The target is NapD from Ignatzschineria, a chaperone, or possibly one domain of it.

Target sequence: MAIATTQPKHNVCGIIVKTHRDDKDALLAFLATVESCNIVDSTNTQLAAIIEDTTIRSAYEAMALIKDLPIVQDVTLINHFYK

Starting nanobody, numbered sequentially rather than by an antibody scheme: QVQLQESGGGLVQAGGSLRLSCAASGRTSSINAMGWYRQAPGKERELVATITTGGFINYADSVRGRFTIARDNAKNTVYLQMNSLNPEDTAVYYCNAISVDSGSYPKYDYWGQGTQVTVSS

Backbone model:
């Protein structure tokens, strides 16, 4: 076991991002800039996505970036696992 | 089809500044975001900065506060002002454009050929 060189577990997060109907397209564009963020479904006011850790940014850090957008009402973690 | 042309790279002393430009042509109405990635020898291509057409910006932590991205939507051109450059910023900088098909949620990436930035000590 190479404890000093062992990488942390790779987080995979399923999330729901809430926004206003008028802001959905702007949110889609921003999520497309977020590495490892893959949109899987949407309604007029919600986007479902999967976000994973990357070498430059954890899934948690990516969720925080999204949550700070003025067009985002809420980010909810709906499932989480390691791979 | 979208074509991207970078300019503004070169050799600069540590502590100096450069401004990169990238002009998009072709089917530019489909572009939702533009930005910059970089690749140093022996490393993976990494995010530098992106900006959406709505003005929302995503910076890599390593460049936050030193680099500024701006977009001229009328010219379909994105700019990267790079200040306080250090040798670790040496890389090929690639312009990127992103198009999102909201109906099926895939994104499409377009890439320029890259411009070399070299920062000497």
């Amino acid at each position: 076991m190479a404890i000093a060189t062992t990488q942390p577990k790779h987080n995979v997060c399923g999330i729901i991002v809430k926004t206003h109907r008028d802001d959905k397209d702007a949110l889609l564009a921003f999520l497309a800039t977020v590495e490892s963020c893959n949109i899987v479904d949407s309604t007029n006011t919600q986007l479902a996505a999967i976000i994973e850790d990357t070498t430059i940014r954890s899934a948690y850090e990516a969720m925080a970036l999204i949550k700070d957008l003025p067009i985002v009402q809420d980010v909810t973690l709906i499932n989480h696992f390691y791979k | 089809q979208v074509q991207l042309q970078e300019s503004g790279g070169g050799l600069v002393q540590a502590g100096g500044s450069l401004r990169l430009s990238c002009a998009a042509s072709g089917r530019t109405s489909s572009i939702n975001a533009m930005g910059w990635y970089r690749q140093a020898p022996g490393k993976e291509r990494e995010l530098v900065a992106t900006i959406t057409t709505g003005g929302f910006i995503n910076y890599a932590d390593s460049v936050r506060g030193r680099f500024t991205i701006a977009r001229d939507n009328a010219k379909n051109t994105v700019y990267l002002q790079m200040n306080s450059l250090n040798p670790e910023d040496t890389a090929v900088y690639y312009c990127n454009a992103i198009s999102v098909d909201s109906g099926s949620y895939p994104k499409y990436d377009y890439w320029g050929q890259g411009t070399q930035v070299t920062v000497s000590s």

The site centers on a target helix carrying Ala29, Phe30, Ala32 and Thr33. The nanobody's CDR2 covers Phe30 and reaches the target's loop residues Arg57 and Ile71, while CDR3 meets Ala32 and the strand from Ile39 to Ser42. All structures and binding effects here are computed, not measured, and may be mistaken.

Every substitution is in the nanobody, and each round builds on the best design so far, called the reference.

## Round 1

T50H/N58F/V100F comes out far behind in the prediction, with no reliable placement. In CDR2, Thr50 rests on target Thr33, and Asn58 touches Phe30 while hydrogen-bonding to Arg57 and the Thr33 backbone. Phenylalanine cannot make those side-chain bonds, and the new rings, including one at CDR3 position 100, may crowd the helix.

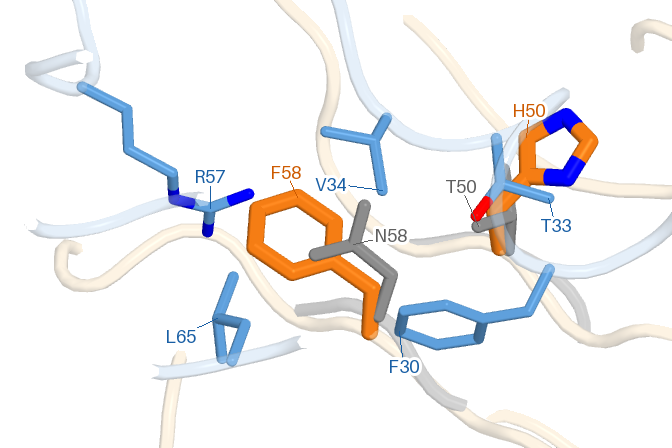
N58F/T50H overlaid on the reference pose near target Phe30, Thr33 and Arg57, with old side chains gray, new ones orange and target residues blue. These views use one predicted model apiece and draw its polar contacts as dashes; the discussion ignores those that don't recur across predictions.

## Round 2

With N32M/V100T, computed binding drops sharply and the pose becomes uncertain. CDR1's Asn32 only grazes target Ala29, as Val100 does Leu28 and Ala32. Contacts this light do not explain the loss.

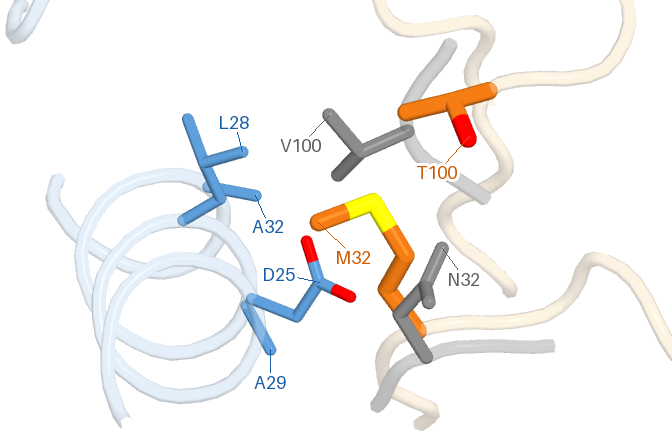
N32M/V100T beside target Leu28, Ala29 and Ala32.

## Round 3

T52P/I57V, both in CDR2, is predicted to bind much worse. Thr52 sits against target Ala29 and Phe30, which Ile57 just brushes. No dependable pose emerges, perhaps because proline distorts the loop.

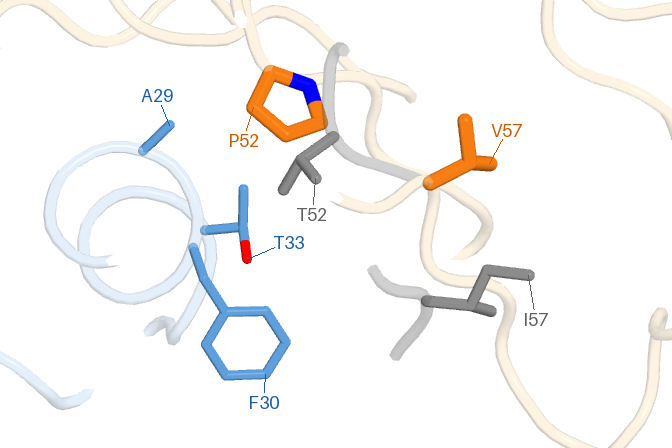
T52P/I57V near target Ala29, Phe30 and Thr33.

## Round 4

N32A/T50R/I57P is predicted to be strongly deleterious, leaving the docking unresolved. A long, charged arginine replaces the compact threonine against target Thr33. The other positions hardly meet the target, though proline could disturb CDR2's backbone.

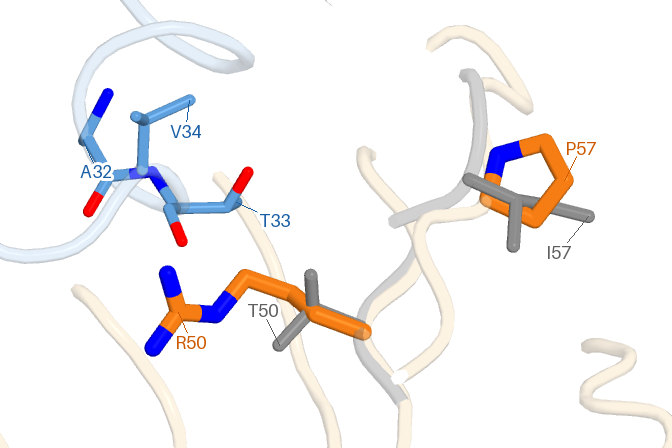
T50R/I57P on the reference pose, by target Ala32, Thr33 and Val34.

## Round 5

N58H/Y59A/Y105W falls well behind in the prediction, without a settled pose. The binder's Asn58 and Tyr59 backbone both bond to target Arg57. CDR3's Tyr105 lies along Ile39, Val40 and Asp41 and hydrogen-bonds to Ser42. Tryptophan may be too wide there, or histidine may upset the CDR2 bonds.

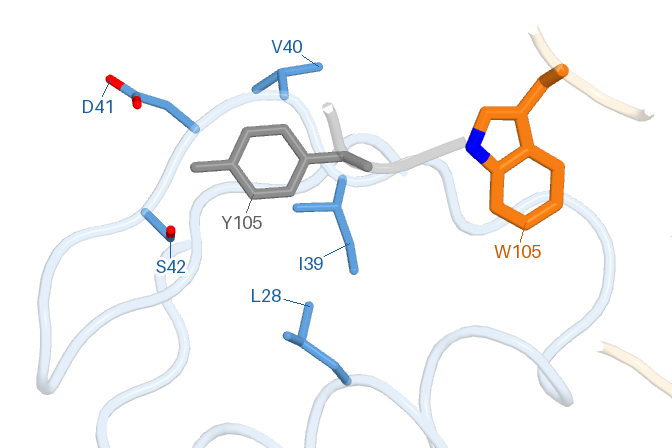
Y105W on the reference pose, against target Ile39 to Ser42.

## Round 6

Computed binding goes down steeply for T50G/T52N, and no clear complex forms. These threonines cover target Thr33, Ala29 and Phe30. Glycine and the more polar asparagine both lack their methyl groups, which may loosen the fit.

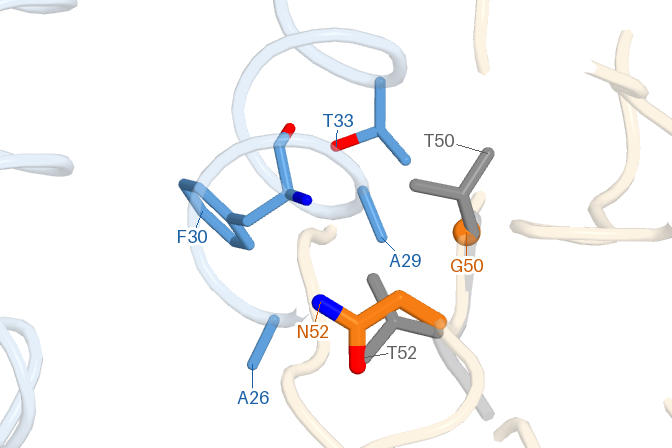
T52N/T50G on the reference pose, facing target Ala29, Phe30 and Thr33.

## Round 7

For A33G/I98D, the prediction is much worse binding and no trustworthy pose. CDR1's Ala33 barely reaches target Thr33, but CDR3's Ile98 presses on it and on Ala32. Burying aspartate's charge there is plausibly costly.

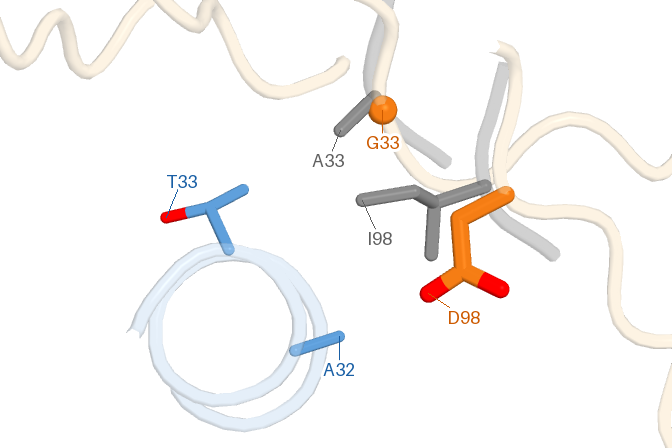
I98D/A33G on the reference pose, next to target Ala32 and Thr33.

## Round 8

F56L/Y105F comes out ahead in the prediction and becomes the reference. In CDR2, Leu56 keeps target Phe30 and Ile71 but gives up Leu69 and Pro70. Phe105, lacking tyrosine's hydroxyl, loses the hydrogen bond to Ser42, yet contacts the whole stretch from Ile39 to Ser42 and adds Leu28. The binder's Val100 also settles onto Leu28. Better nonpolar packing there may outweigh the lost bond, though neither substitution is tested alone.

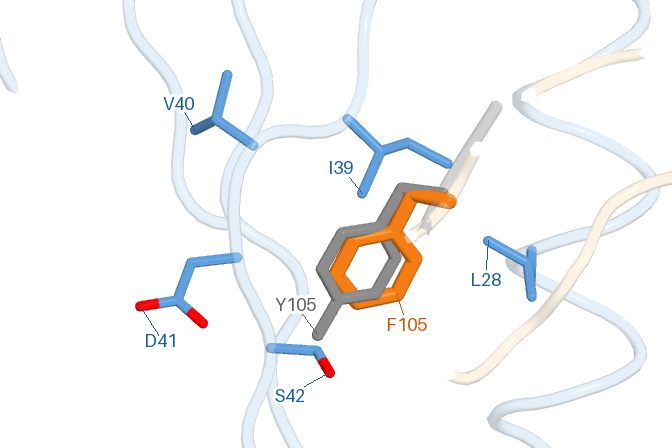
Y105F beside target Leu28 and Ile39 to Ser42.

## Round 9

N58G/S102Y/F105W is predicted to be highly deleterious, with the binder's position in doubt. Glycine removes Asn58's bonding side chain. In CDR3, tyrosine adds bulk where Ser102 skims target Asp25 and Leu28, and tryptophan may overfill the space along the strand.

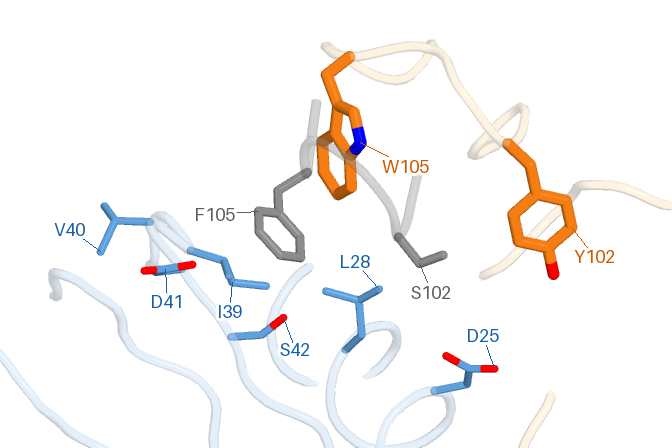
F105W/S102Y on the reference pose, near target Asp25, Leu28 and Ile39 to Ser42.

## Round 10

L56F/N58K/S99D sends computed binding far down and yields no credible pose. Phe56 was accommodated earlier, and CDR3's Ser99 has no lasting target contact. One suspect is Lys58, which swaps a hydrogen-bond partner of target Arg57 for a like charge.

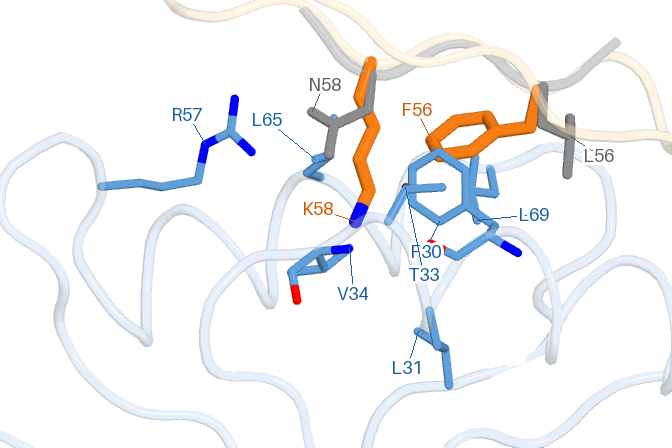
N58K/L56F on the reference pose, around target Phe30, Arg57 and Leu69.

## Round 11

The prediction puts I98N/V100A far behind, with no firm placement. Ile98 covers target Ala32 and Thr33, and Val100 covers Leu28. Making one polar and the other smaller probably weakens CDR3's hydrophobic packing.

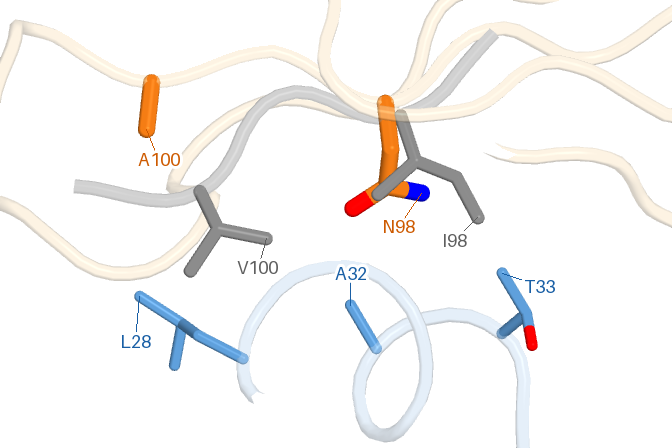
I98N/V100A on the reference pose, facing target Leu28, Ala32 and Thr33.

## Round 12

T52S/N58T/Y59H is predicted to bind far worse, and its pose is unreliable. Serine drops a methyl beside target Ala29 and Phe30, and threonine may be too short to bridge Thr33 and Arg57. Tyr59 bonds through its backbone, so histidine's effect is unclear.

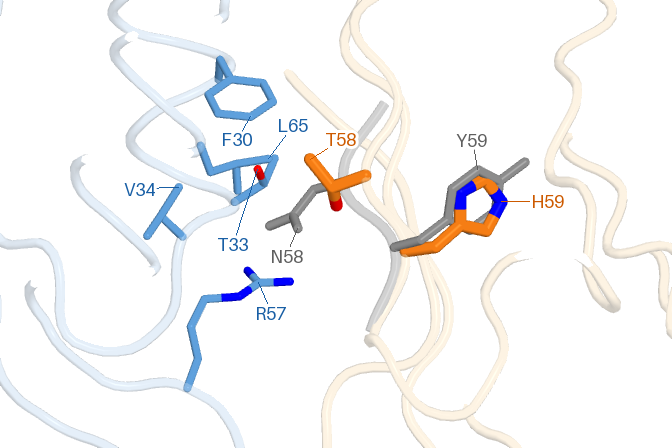
N58T/Y59H on the reference pose, near target Phe30, Thr33 and Arg57.

## Round 13

With I98L/V100A/F105L, computed binding falls heavily and no convincing complex remains. All three stay hydrophobic, but reshape or shrink the surface meeting target Leu28, Ala32, Thr33 and the strand. Shape seems to matter as well as greasiness.

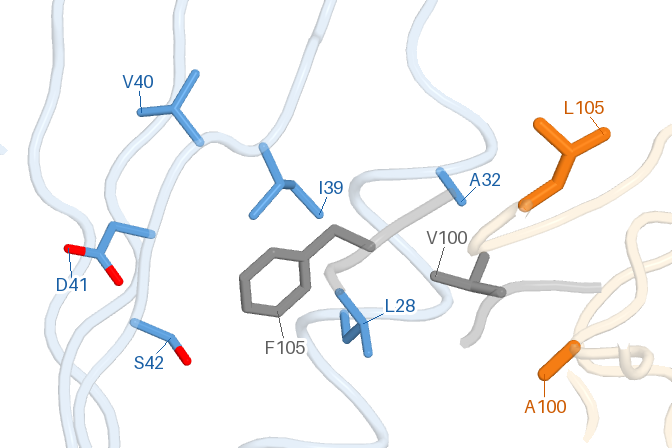
F105L/V100A on the reference pose, by target Leu28, Ala32 and Ile39 to Ser42.

## Round 14

T50E/F105T lands far behind in the prediction, without a defined pose. Thr50 both touches and hydrogen-bonds to target Thr33 in this reference, a snug spot for glutamate. Threonine at 105 probably cannot span Leu28 and the strand as the ring does.

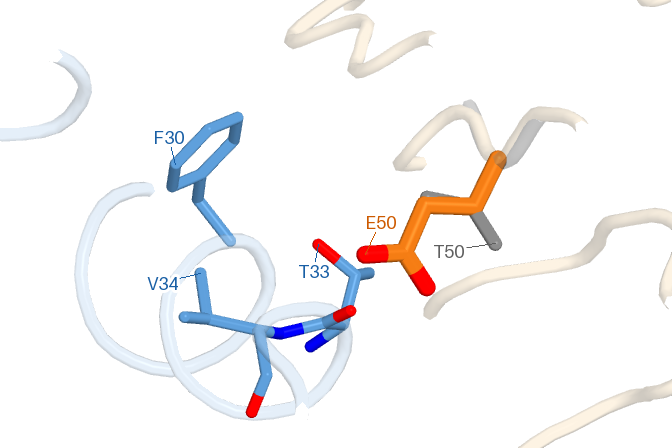
T50E on the reference pose, beside target Phe30, Thr33 and Val34.

## Round 15

L56N/N58R is predicted to be severely deleterious, and the docking is uncertain. Asparagine brings polarity to target Phe30 and Ile71, where leucine rested, and the new arginine may repel Arg57.

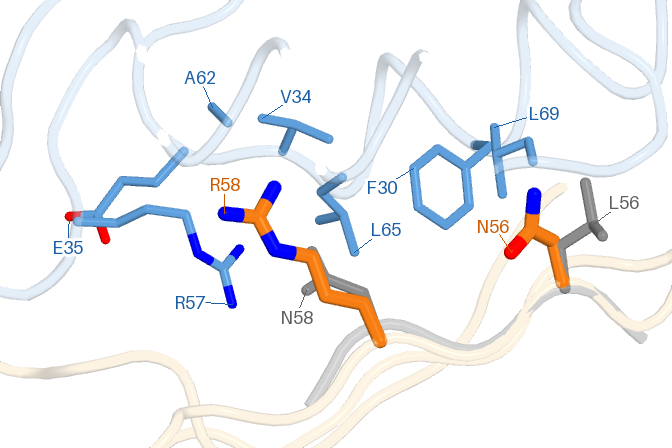
N58R/L56N on the reference pose, near target Phe30, Arg57 and Leu69.

## Round 16

With D101S/G103V/P106D, computed binding goes up, and all three substitutions enter the reference. None of these CDR3 positions had a persistent target contact, and now only Ser101 grazes Leu28. Elsewhere, the binder's Leu56 gains target Ala26. The contacts explain little, though a change in the loop's preferred shape is possible.

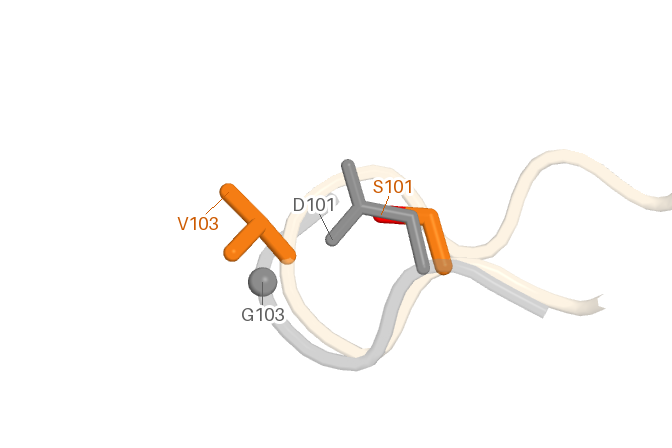
D101S/G103V, with no target residue close enough to draw.

## Round 17

S101G/F105Y is predicted to bind much worse, with no secure pose. Glycine may loosen CDR3 where serine brushed target Leu28, and tyrosine returns a hydroxyl to the strand. Since the starting design accommodates Tyr105, that hydroxyl is an incomplete explanation.

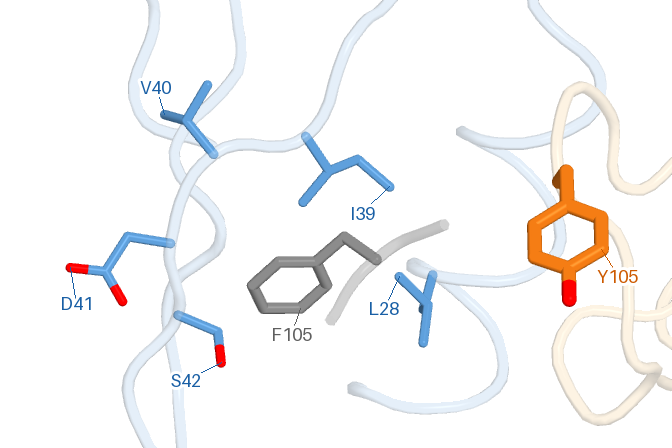
F105Y on the reference pose, against target Leu28 and Ile39 to Ser42.

## Round 18

N58K/F105Y/K107L trails by a wide margin in the prediction and cannot be placed reliably. Besides restoring tyrosine, it again puts lysine near target Arg57. CDR3's Lys107 touches Ala32 and hydrogen-bonds to its backbone, a bond leucine's side chain cannot make.

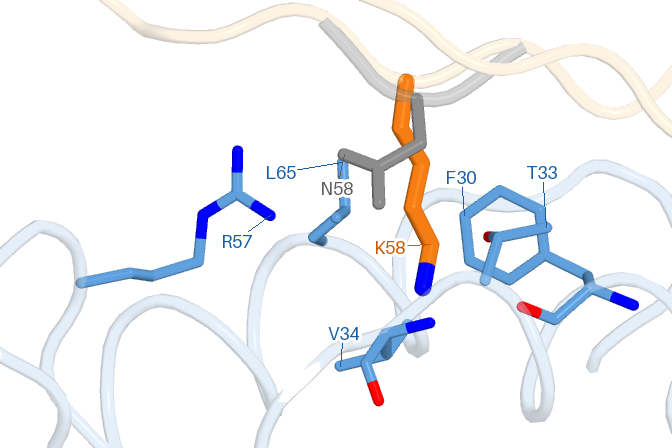
N58K on the reference pose, near target Phe30, Thr33 and Arg57.

## Round 19

S99T/S104T is predicted to be neutral, so the reference stays. Neither CDR3 position holds a target contact before or after, which may be why the extra methyls are tolerated.

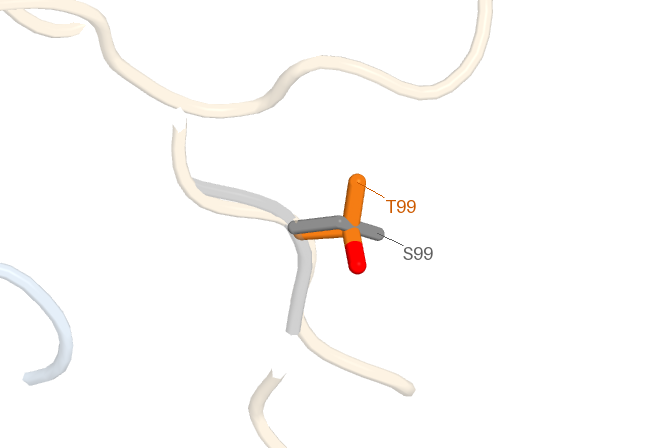
S99T, with no target residue near enough to show.

## What this target wants

The best design comes from round 16 and carries F56L/D101S/G103V/Y105F/P106D. It is predicted to bind far better than the start, with a confidently modelled interface.

Final sequence: QVQLQESGGGLVQAGGSLRLSCAASGRTSSINAMGWYRQAPGKERELVATITTGGLINYADSVRGRFTIARDNAKNTVYLQMNSLNPEDTAVYYCNAISVSSVSFDKYDYWGQGTQVTVSS

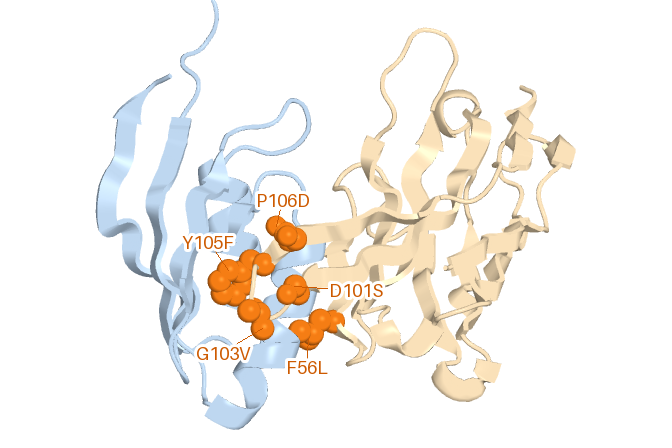
The final complex, with the target pale blue, the binder pale orange and side chains changed from the start as orange spheres.

Substitutions always came in groups, so preferences at single positions are inferences. In CDR2, the predictions favor compact threonines at 50 and 52 against the target helix, leucine at 56 on Ala26, Phe30 and Ile71, and a neutral asparagine at 58 bridging Thr33 and Arg57. In CDR3, they favor branched hydrophobic residues at 98 and 100 over Leu28, Ala32 and Thr33, phenylalanine at 105 between Leu28 and the strand, and lysine at 107 bonding to the Ala32 backbone.

They disfavor designs with charge or bulk at 50, proline in CDR2, any tested replacement of Asn58, or polar or smaller side chains on the hydrophobic patches. The computed room for change lies mostly in CDR3 positions that make little contact with the target.